# Substitutions in an antibody Fv against a Comamonas DUF5376 family protein

The starting design is an antibody Fv modelled against a DUF5376 family protein from Comamonas. All structures and binding effects here are computed, and none has been measured.

Target sequence: MKLTFTWEKIAGGITPFCESSDQNEDGISLLACLLMDDGGRRYIETLSWIHDGLLRVDSVMRGCLSNSDWDREAWGAKIDGNEVKIYSLHNEYYCELIAVSTFRMALEAWENFIQSAPDMAVKKEISL

Starting Fv: VH: QVQLQQSGSEMARPGASVKLPCKASGDTFTDFIFHWVKQRHGHGPEWIGNIDPYDDEINYAEKFKNKVTLTVDRSSRTVYMHLSRLTSEDSAVYYCTRPFGSRGRLYWGQGTSLTVSS VL: DILMTQTPLSLPVSLGDQASISCRSSQNLLLGSNYQFLEWYLQRPGQSPKLLIYKALFRASGVPDRFSGSGSGTDFTLKISRVEAEDLGIYYCFQGLRIPVTFGGGTKLEIK

Folding the sequences together gives this model.
């Protein structure tokens, strides 16, 4: 899986954007949807939300929790042992599975990217 | 929960100016870019422009840039839309909106009904 | 500017019918590989518009599953599987990708 992070001008605002090489039949990556889910807030104000997700992943990976549910505004993640189910909060059957280690790497990389200075010339690729 | 409080009705005479408030509650005011939308009776909505209370960046639709001025008062958590040189064509409902979810999803205020008549 | 064209302008139905509304944009609303900047709103009489569908495909919170969105790029469809009285009003498609952000002309869903 390859994630590509860019800065895009959307409706006049500079906003971090994520694409994945892994897409469903609709051409959609649910991981990318989850990462970009800011609930209408400024992306920088979502850092605490992402940090909470990382803490939940670490708690499950260390065995402090058997599972954890972490959600954004429209998308959620069920973290369970060795895998994460990313799903629509509106329809739990609209989902995808990834390894927990892959999910953690994606969250950490996104957290780092959105803290960097916005630059529309930047394209960051991450192999997972 | 975020709420956008607008005045219900405003009346004005042709040639006058009016200042329409939109007060945000429930969230940090500078978290969101605020948009204004005009809807004349029997017509679809038209985007007027937006303002970012974080850095005062403003964008106007070309049609409105000589009619409308957007301002912000951070202390009162209020965005204002100033309409000048009013005509009957300015009679409409004016909505204040802000993103509800990611990437263009809008939460709408209740609207201010402006009537411009002699 | 991105022109949003809706058809039909008026859609008379009986309660329980299926309804289908089309929206066409003058420019591609896909950013990257998977982000469709197309939304559907319902405006009931005397109310502000309320979000139904975002990213062309996904229901907003609290929207009944009888509403579904489909389409990609420039051609989009909203379907209502069984029209209820609360569904009557004017439907607007909306693009939020490029300023000026623009709405379709509307489709009035009304009783025959």
């Amino acid at each position: 899986m390859k994630l590509t992070f860019t800065w895009e001008k959307i409706a006049g605002g500079i906003t971090p954007f994520c694409e994945s090489s892994d897409q469903n039949e609709d051409g959609i990556s649910l991981l990318a949807c989850l990462l970009m889910d800011d609930g209408g807030r400024r992306y920088i104000e979502t850092l605490s939300w992402i940090h909470d997700g990382l803490l939940r992943v670490d708690s499950v990976m260390r065995g402090c929790l058997s599972n954890s549910d972490w959600d954004r505004e429209a998308w959620g993640a069920k973290i369970d042992g060795n895998e994460v189910k990313i799903y629509s909060l509106h329809n739990e059957y609209y989902c995808e599975l990834i390894a927990v280690s892959t999910f953690r790497m994606a969250l950490e990389a996104w957290e780092n990217f959105i803290q960097s200075a916005p630059d529309m010339a930047v394209k960051k690729e991450i192999s997972l | 929960q975020v709420q956008l409080q607008q005045s219900g009705s405003e009346m004005a005479r042709p040639g006058a100016s009016v200042k329409l408030p939109c007060k945000a509650s429930g969230d940090t005011f500078t978290d969101f870019i605020f948009h204004w939308v005009k809807q004349r009776h029997g017509h679809g909505p038209e985007w007027i422009g937006n303002i970012d209370p974080y850095d005062d960046e403003i964008n106007y639709a070309e049609k409105f840039k000589n009619k409308v001025t957007l301002t912000v008062d951070r202390s009162s958590r209020t965005v204002y839309m100033h309409l000048s040189r009013l005509t009957s064509e300015d009679s409409a409902v004016y909505y204040c909106t802000r993103p509800f979810g990611s990437r263009g999803r809008l939460y709408w205020g209740q609207g201010t009904s402006l009537t411009v008549s002699s | 500017d991105i022109l949003m064209t809706q058809t039909p302008l008026s859609l008379p139905v009986s309660l329980g019918d299926q309804a289908s509304i089309s929206c066409r944009s003058s420019q591609n609303l896909l950013l990257g590989s998977n982000y469709q900047f197309l939304e559907w709103y319902l405006q009931r009489p005397g109310q502000s518009p309320k979000l139904l569908i975002y990213k062309a495909l996904f229901r907003a919170s609290g929207v009944p599953d009888r509403f579904s969105g489909s389409g990609s790029g420039t051609d989009f469809t909203l379907k209502i599987s069984r029209v209820e009285a609360e569904d009557l009003g004017i439907y607007y498609c909306f693009q939020g990708l490029r300023i000026p952000v623009t709405f379709g002309g509307g489709t009035k869903l009304e009783i025959k």

Numbering is sequential along each chain. Binder residues are labelled HC (heavy chain) or LC (light chain), and unlabelled residues belong to the target.

The heavy chain sits against the Asp38 to Arg42 loop. HC Asp31 and HC Asp52 form salt bridges with Arg41 and Arg42, while HC Arg105 pairs with Glu73. On the light chain, CDR-L1 lies across Glu8, Ile10, Phe17 and Glu19 and reaches Ile28 and Met36. CDR-L2 meets Ile28, Trp75 and Tyr94, and CDR-L3 touches Ala11. This design is the first running best.

## HC Pro99Gln/Phe100Tyr

This mutant ranks worse than the starting design. In CDR-H3, HC Pro99 rests on Gly40, whereas the glutamine only grazes Gly12. HC Tyr100 takes over the Gly40 contact, and HC Arg103 gains a hydrogen bond to Thr15. However, HC Asp31 loses its backbone hydrogen bond with Arg42, and HC Phe32 leaves Gly40 and Arg41. The rigid proline may help seat both heavy-chain loops.

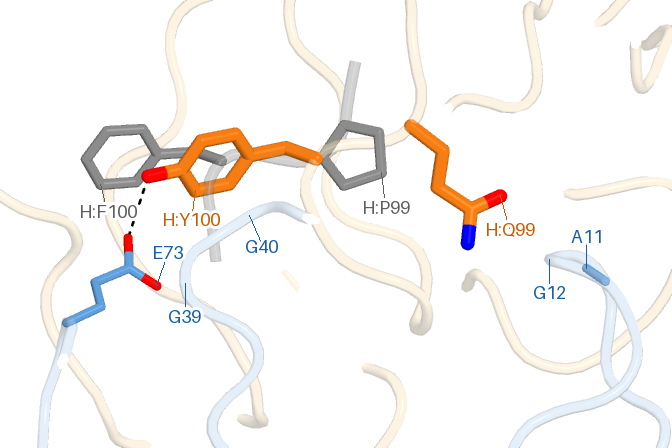
HC Pro99Gln/Phe100Tyr near Gly12, Gly39, Gly40 and Glu73, with old side chains gray, new ones orange and target residues blue. Dashes in these pictures mark polar contacts in a single prediction; a bond that most other predictions lack is treated as absent in the text.

## HC Asp52Ser with LC Phe58Asn

The modelled interaction gets weaker with this pair. HC Asp52 gives up its salt bridge to Arg42, and LC Phe58 no longer fills the space against Ile28, Trp75 and Tyr94. Neither replacement finds a lasting contact. A small polar amide is a poor match for that hydrophobic patch, though this mutant alone cannot separate the two losses.

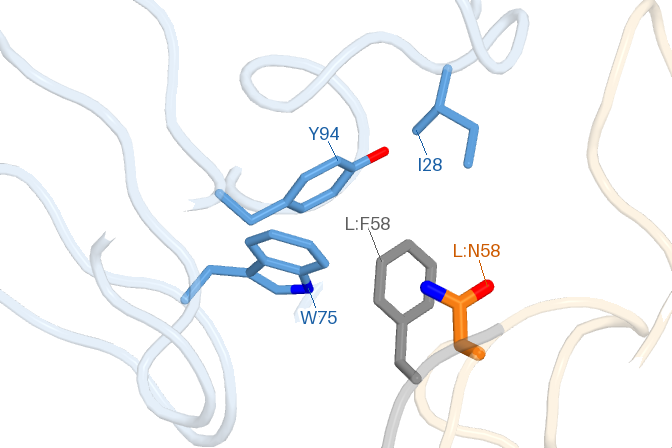
LC Phe58Asn beside Ile28, Trp75 and Tyr94.

## HC Arg103Asp/Arg105Ser

Replacing both CDR-H3 arginines leaves the ranking about where it was. HC Arg103 lies against Thr15 and Met36 and hydrogen bonds to the Pro16 backbone, while HC Arg105 pairs with Glu73. All of this disappears in the mutant. Arginine is flexible and costly to strip of water, so these contacts may bring little net benefit.

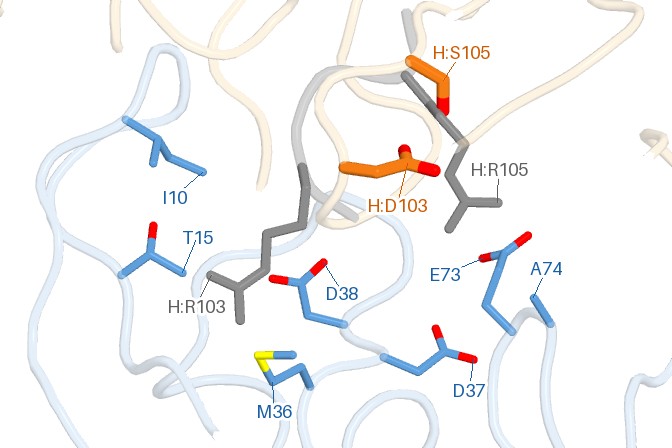
HC Arg103Asp/Arg105Ser with Thr15, Met36, Asp38 and Glu73.

## HC Asp52Gly/Tyr54Phe

Predicted binding is essentially unchanged by these CDR-H2 substitutions. The salt bridge to Arg42 goes, while HC Phe54 leans on that arginine as the tyrosine did. Both the charge and the hydroxyl look dispensable, which points to LC Phe58Asn as the likelier cause of the earlier drop.

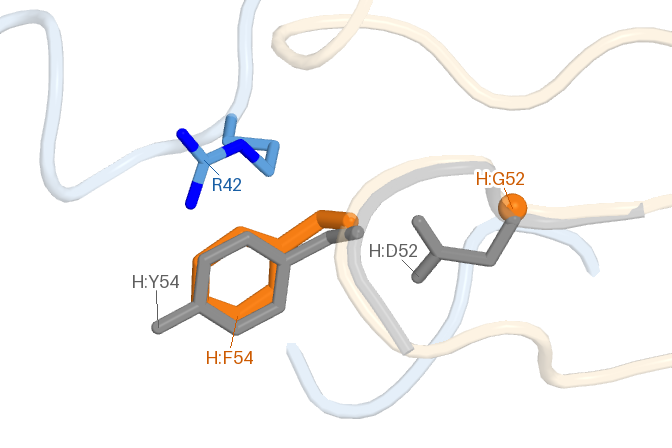
HC Asp52Gly/Tyr54Phe around Arg42.

## HC Phe100Tyr with LC Ser33Thr

This mutant ranks level with the running best. LC Thr33 keeps the hydroxyl and repeats the serine's hydrogen bonds to Glu19 and Gln23. HC Phe100 only brushes the target, and the tyrosine makes no consistent contact. Its tolerance here casts suspicion on HC Pro99Gln in the first mutant.

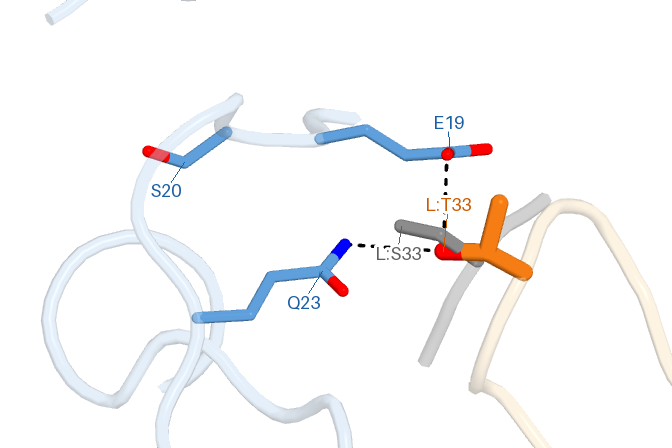
LC Ser33Thr next to Glu19, Ser20 and Gln23.

## HC Asp31Gly/Phe32Leu

These CDR-H1 substitutions are expected to leave affinity much the same. The Arg41 salt bridge, the backbone hydrogen bond with Arg42 and the ring's packing on Gly40 and Arg41 give way to glancing contacts. HC Asp31 also sits close to the like-charged Glu45, so relief of that repulsion may offset the losses.

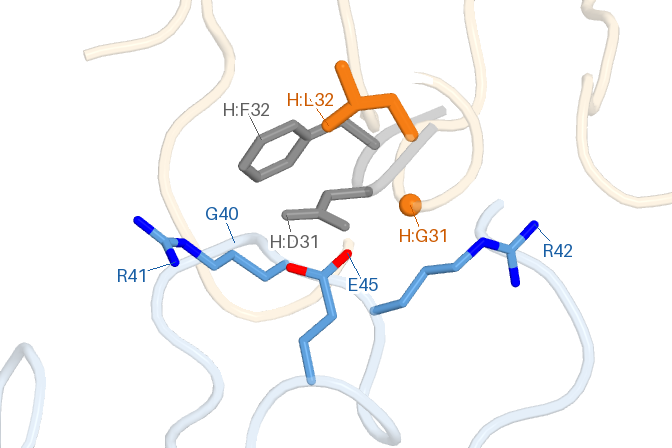
HC Asp31Gly/Phe32Leu facing Gly40, Arg41, Arg42 and Glu45.

## HC Asp52Tyr with LC Ile99Leu

The modelled interaction holds steady here. HC Tyr52 trades the salt bridge for packing against Arg42, again suggesting that this position needs no charge. In CDR-L3, LC Leu99 keeps the isoleucine's contact with Ala11 and extends to Gly12. The starting design remains the running best.

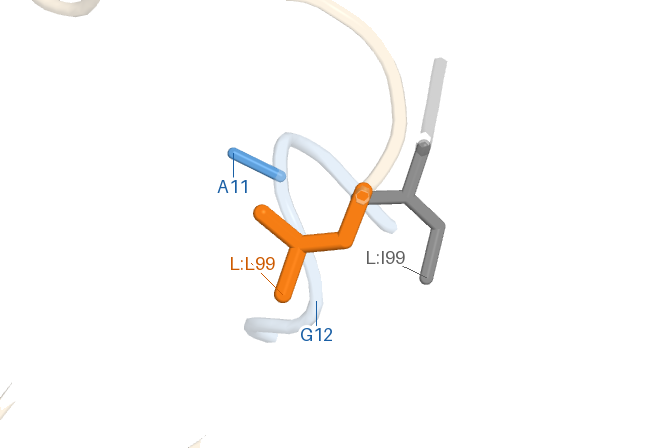
LC Ile99Leu beside Ala11 and Gly12.

## HC Asn59Asp with LC Phe37Met

This combination is predicted to weaken binding. LC Phe37 presses on Ile10, which the methionine hardly reaches. HC position 59 has no stable target contact in either form, and HC Arg103 picks up a hydrogen bond to Thr15. Losing the ring's broad nonpolar face is the simplest explanation, though the added charge could act indirectly.

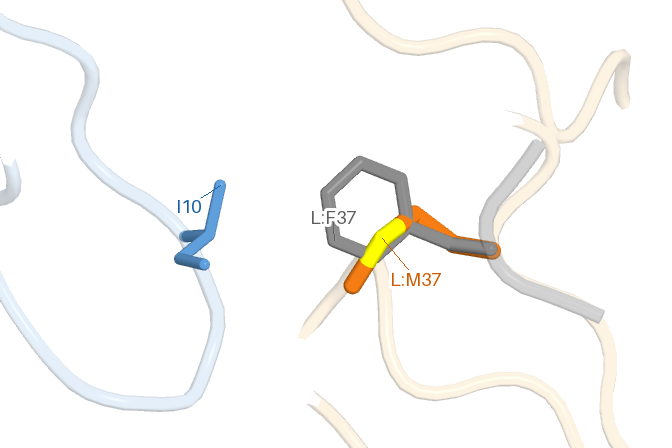
LC Phe37Met next to Ile10.

## LC Asn34Gln/Tyr35Phe

This CDR-L1 mutant ranks far better and becomes the running best. LC Gln34 keeps the Ile28 contact and, being longer, reaches the Ser29 backbone with a hydrogen bond. LC Phe35 retains Phe17 and Met36 and adds the helix residues Ala32 and Cys33. Meanwhile, HC Arg103 leaves Pro16 and Met36.

Without a hydroxyl to bury, the ring plausibly settles further into this nonpolar surface. The substitutions arrive together, so neither can take sole credit, and both are carried forward.

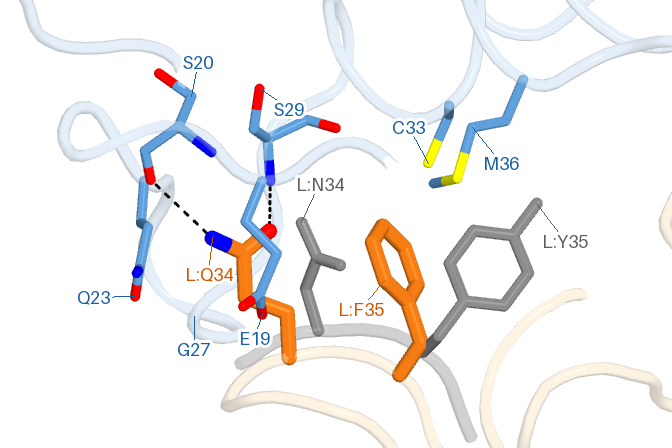
LC Asn34Gln/Tyr35Phe among Glu19, Gln23, Ser29, Cys33 and Met36.

## HC Arg103Ser with LC Gln34Glu

Against the new running best, the ranking hardly moves. HC Arg103 now pairs with Asp38, a salt bridge the serine gives up. LC Glu34 keeps the Ile28 and Ser29 contacts, adds a hydrogen bond to the Ser20 backbone and lies against Glu19 and Gln23. LC Phe37 also reaches Phe17. Placing a negative charge beside Glu19 may cancel those gains.

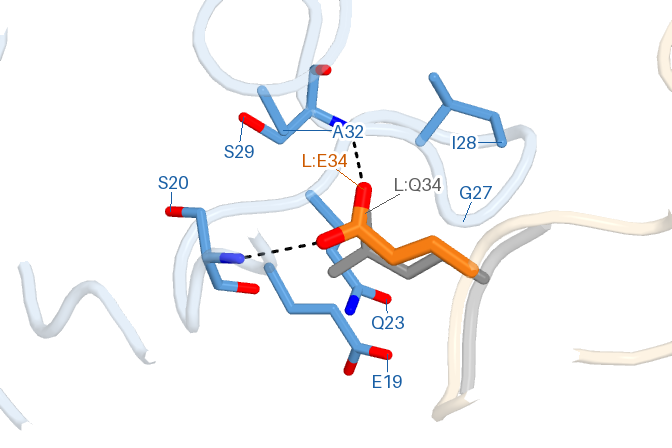
LC Gln34Glu with Glu19, Ser20, Gln23, Ile28 and Ser29.

## LC Leu31Met/Gln34Asn

The mutant is predicted to bind far worse. LC Met31 touches Glu8, Ile10 and Phe17, as leucine does. The shorter LC Asn34 bonds to the Gly27 backbone instead of Ser29, LC Phe35 loses Ala32 and Cys33, and HC Arg103 returns to Pro16 and Met36.

This resembles the starting arrangement despite the phenylalanine, suggesting that the length of LC residue 34 helps position its neighbour. The methionine may share the blame.

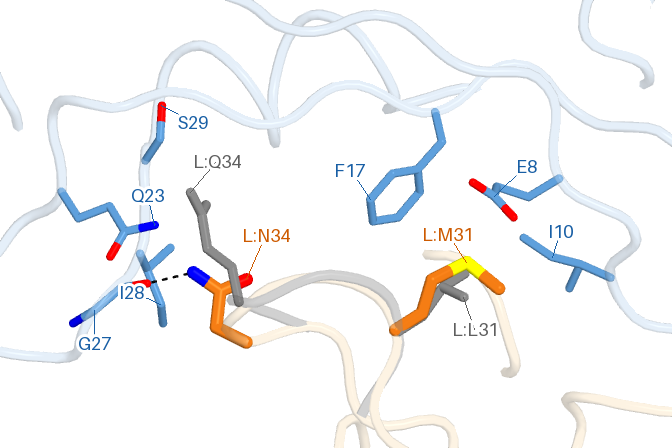
LC Leu31Met/Gln34Asn near Glu8, Ile10, Phe17, Gly27, Ile28 and Ser29.

## HC Tyr54Ser with LC Leu31Glu

Together these are expected to reduce affinity sharply. LC Glu31 loses Ile10 and brings a carboxylate up against Glu8, likely adding repulsion where leucine offered nonpolar packing. HC Ser54 swaps the ring's contact with Arg42 for a hydrogen bond, which may also cost something. A new contact between LC Phe37 and Phe17 does not compensate.

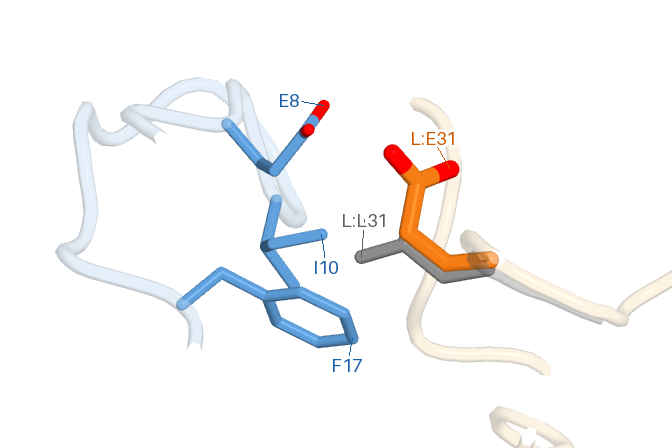
LC Leu31Glu facing Glu8, Ile10 and Phe17.

## HC Asp31Asn with LC Leu31Phe

Here the modelled interaction gets much weaker. HC Asn31 escapes the like charge of Glu45 and rests on Arg41, but loses the backbone hydrogen bond with Arg42. LC Phe31 keeps the same partners as leucine, so the contacts do not explain a drop this large. Since an earlier mutant tolerates glycine at HC position 31, a poor fit of the bulkier LC ring is a reasonable guess.

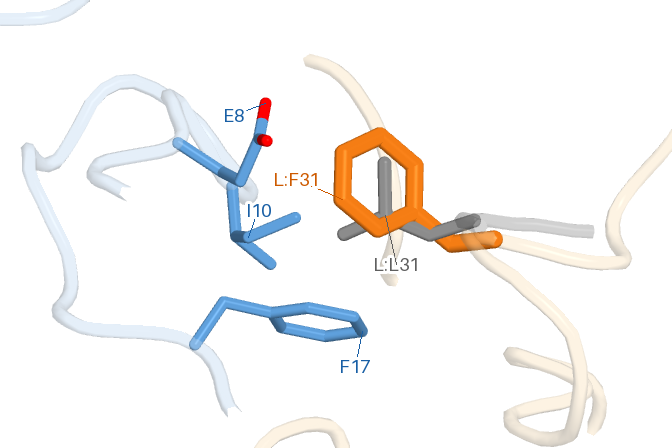
LC Leu31Phe against Glu8, Ile10 and Phe17.

## HC Tyr54Thr with LC Gly32Leu

This pair ranks far below the running best. HC Thr54 still touches Arg42. LC Gly32 only skims Phe17 and Glu19, whereas leucine presses on both and on Glu8. Although LC Phe37 gains Phe17, LC Leu31 loses Ile10, LC Ser33 its backbone hydrogen bond to Glu19, and LC Gln34 its bond to Ser29. The added bulk seems to displace CDR-L1, though losing the HC ring may contribute.

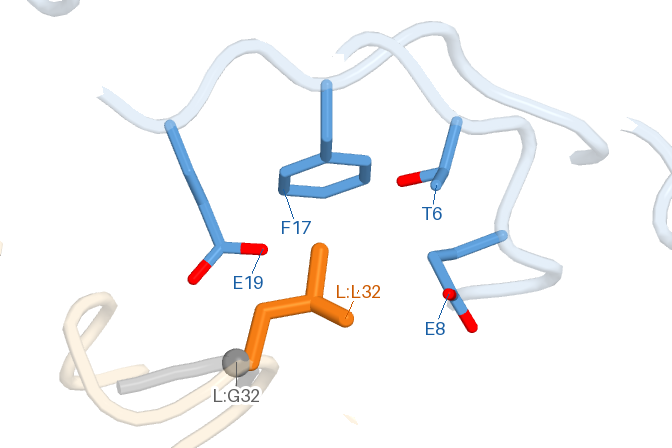
LC Gly32Leu with Thr6, Glu8, Phe17 and Glu19.

## HC Arg103Ser with LC Ile99Leu

This mutant is predicted to strengthen binding and becomes the running best. HC Ser103 drops the Asp38 salt bridge, LC Leu99 covers Ala11 and Gly12 just as isoleucine now does, and LC Ser61 gains a contact with His90. Each substitution appeared earlier in a neutral mutant with a different partner. The contacts do not clearly explain the gain, which may reflect a small shift in how the Fv sits.

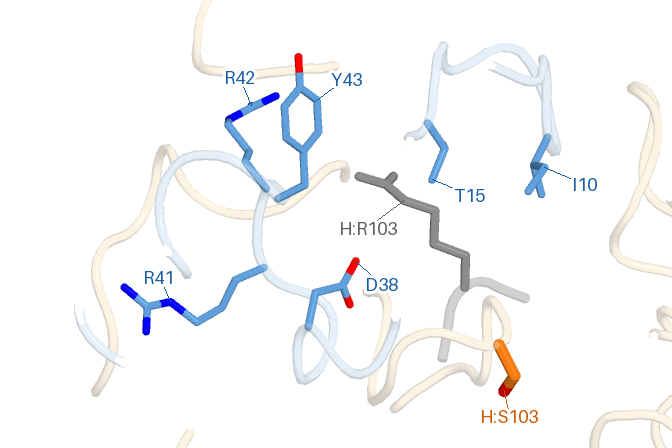
HC Arg103Ser near Ile10, Thr15, Asp38, Arg41, Arg42 and Tyr43.

## The resulting design

The overall best carries HC Arg103Ser and LC Asn34Gln/Tyr35Phe/Ile99Leu. It ranks far better than the start, and its interface is predicted with confidence.

Final Fv: VH: QVQLQQSGSEMARPGASVKLPCKASGDTFTDFIFHWVKQRHGHGPEWIGNIDPYDDEINYAEKFKNKVTLTVDRSSRTVYMHLSRLTSEDSAVYYCTRPFGSSGRLYWGQGTSLTVSS VL: DILMTQTPLSLPVSLGDQASISCRSSQNLLLGSQFQFLEWYLQRPGQSPKLLIYKALFRASGVPDRFSGSGSGTDFTLKISRVEAEDLGIYYCFQGLRLPVTFGGGTKLEIK

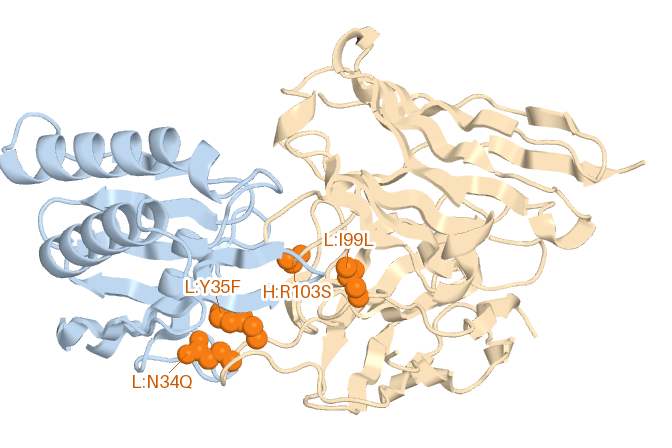
The whole final complex, with the target pale blue, the binder pale orange and side chains that differ from the start as orange spheres.

## What this target wants from a binder

The predictions favor a closely fitted light chain, although paired substitutions make individual assignments tentative. They favor LC Phe35 against Phe17, Ile28, Ala32, Cys33 and Met36, next to an LC Gln34 long enough to reach the Ser20 and Ser29 backbone. LC Leu31 suits Ile10 and Phe17, LC Gly32 leaves the loop room, and serine or threonine at LC position 33 supplies a hydroxyl for Glu19. Aromatic rings are preferred at LC position 37, over Ile10, and LC position 58, against Ile28, Trp75 and Tyr94. LC Leu99 covers Ala11 and Gly12.

On the heavy chain, the models favor keeping HC Pro99 and probably a ring at HC position 54 beside Arg42. The salt bridges appear largely replaceable, and a small serine serves at HC position 103.

The changes to avoid, on these predictions, are an acid or a differently shaped side chain at LC position 31, bulk at LC position 32, shortening LC Gln34, and removing the light chain's aromatic rings from the target's hydrophobic surface.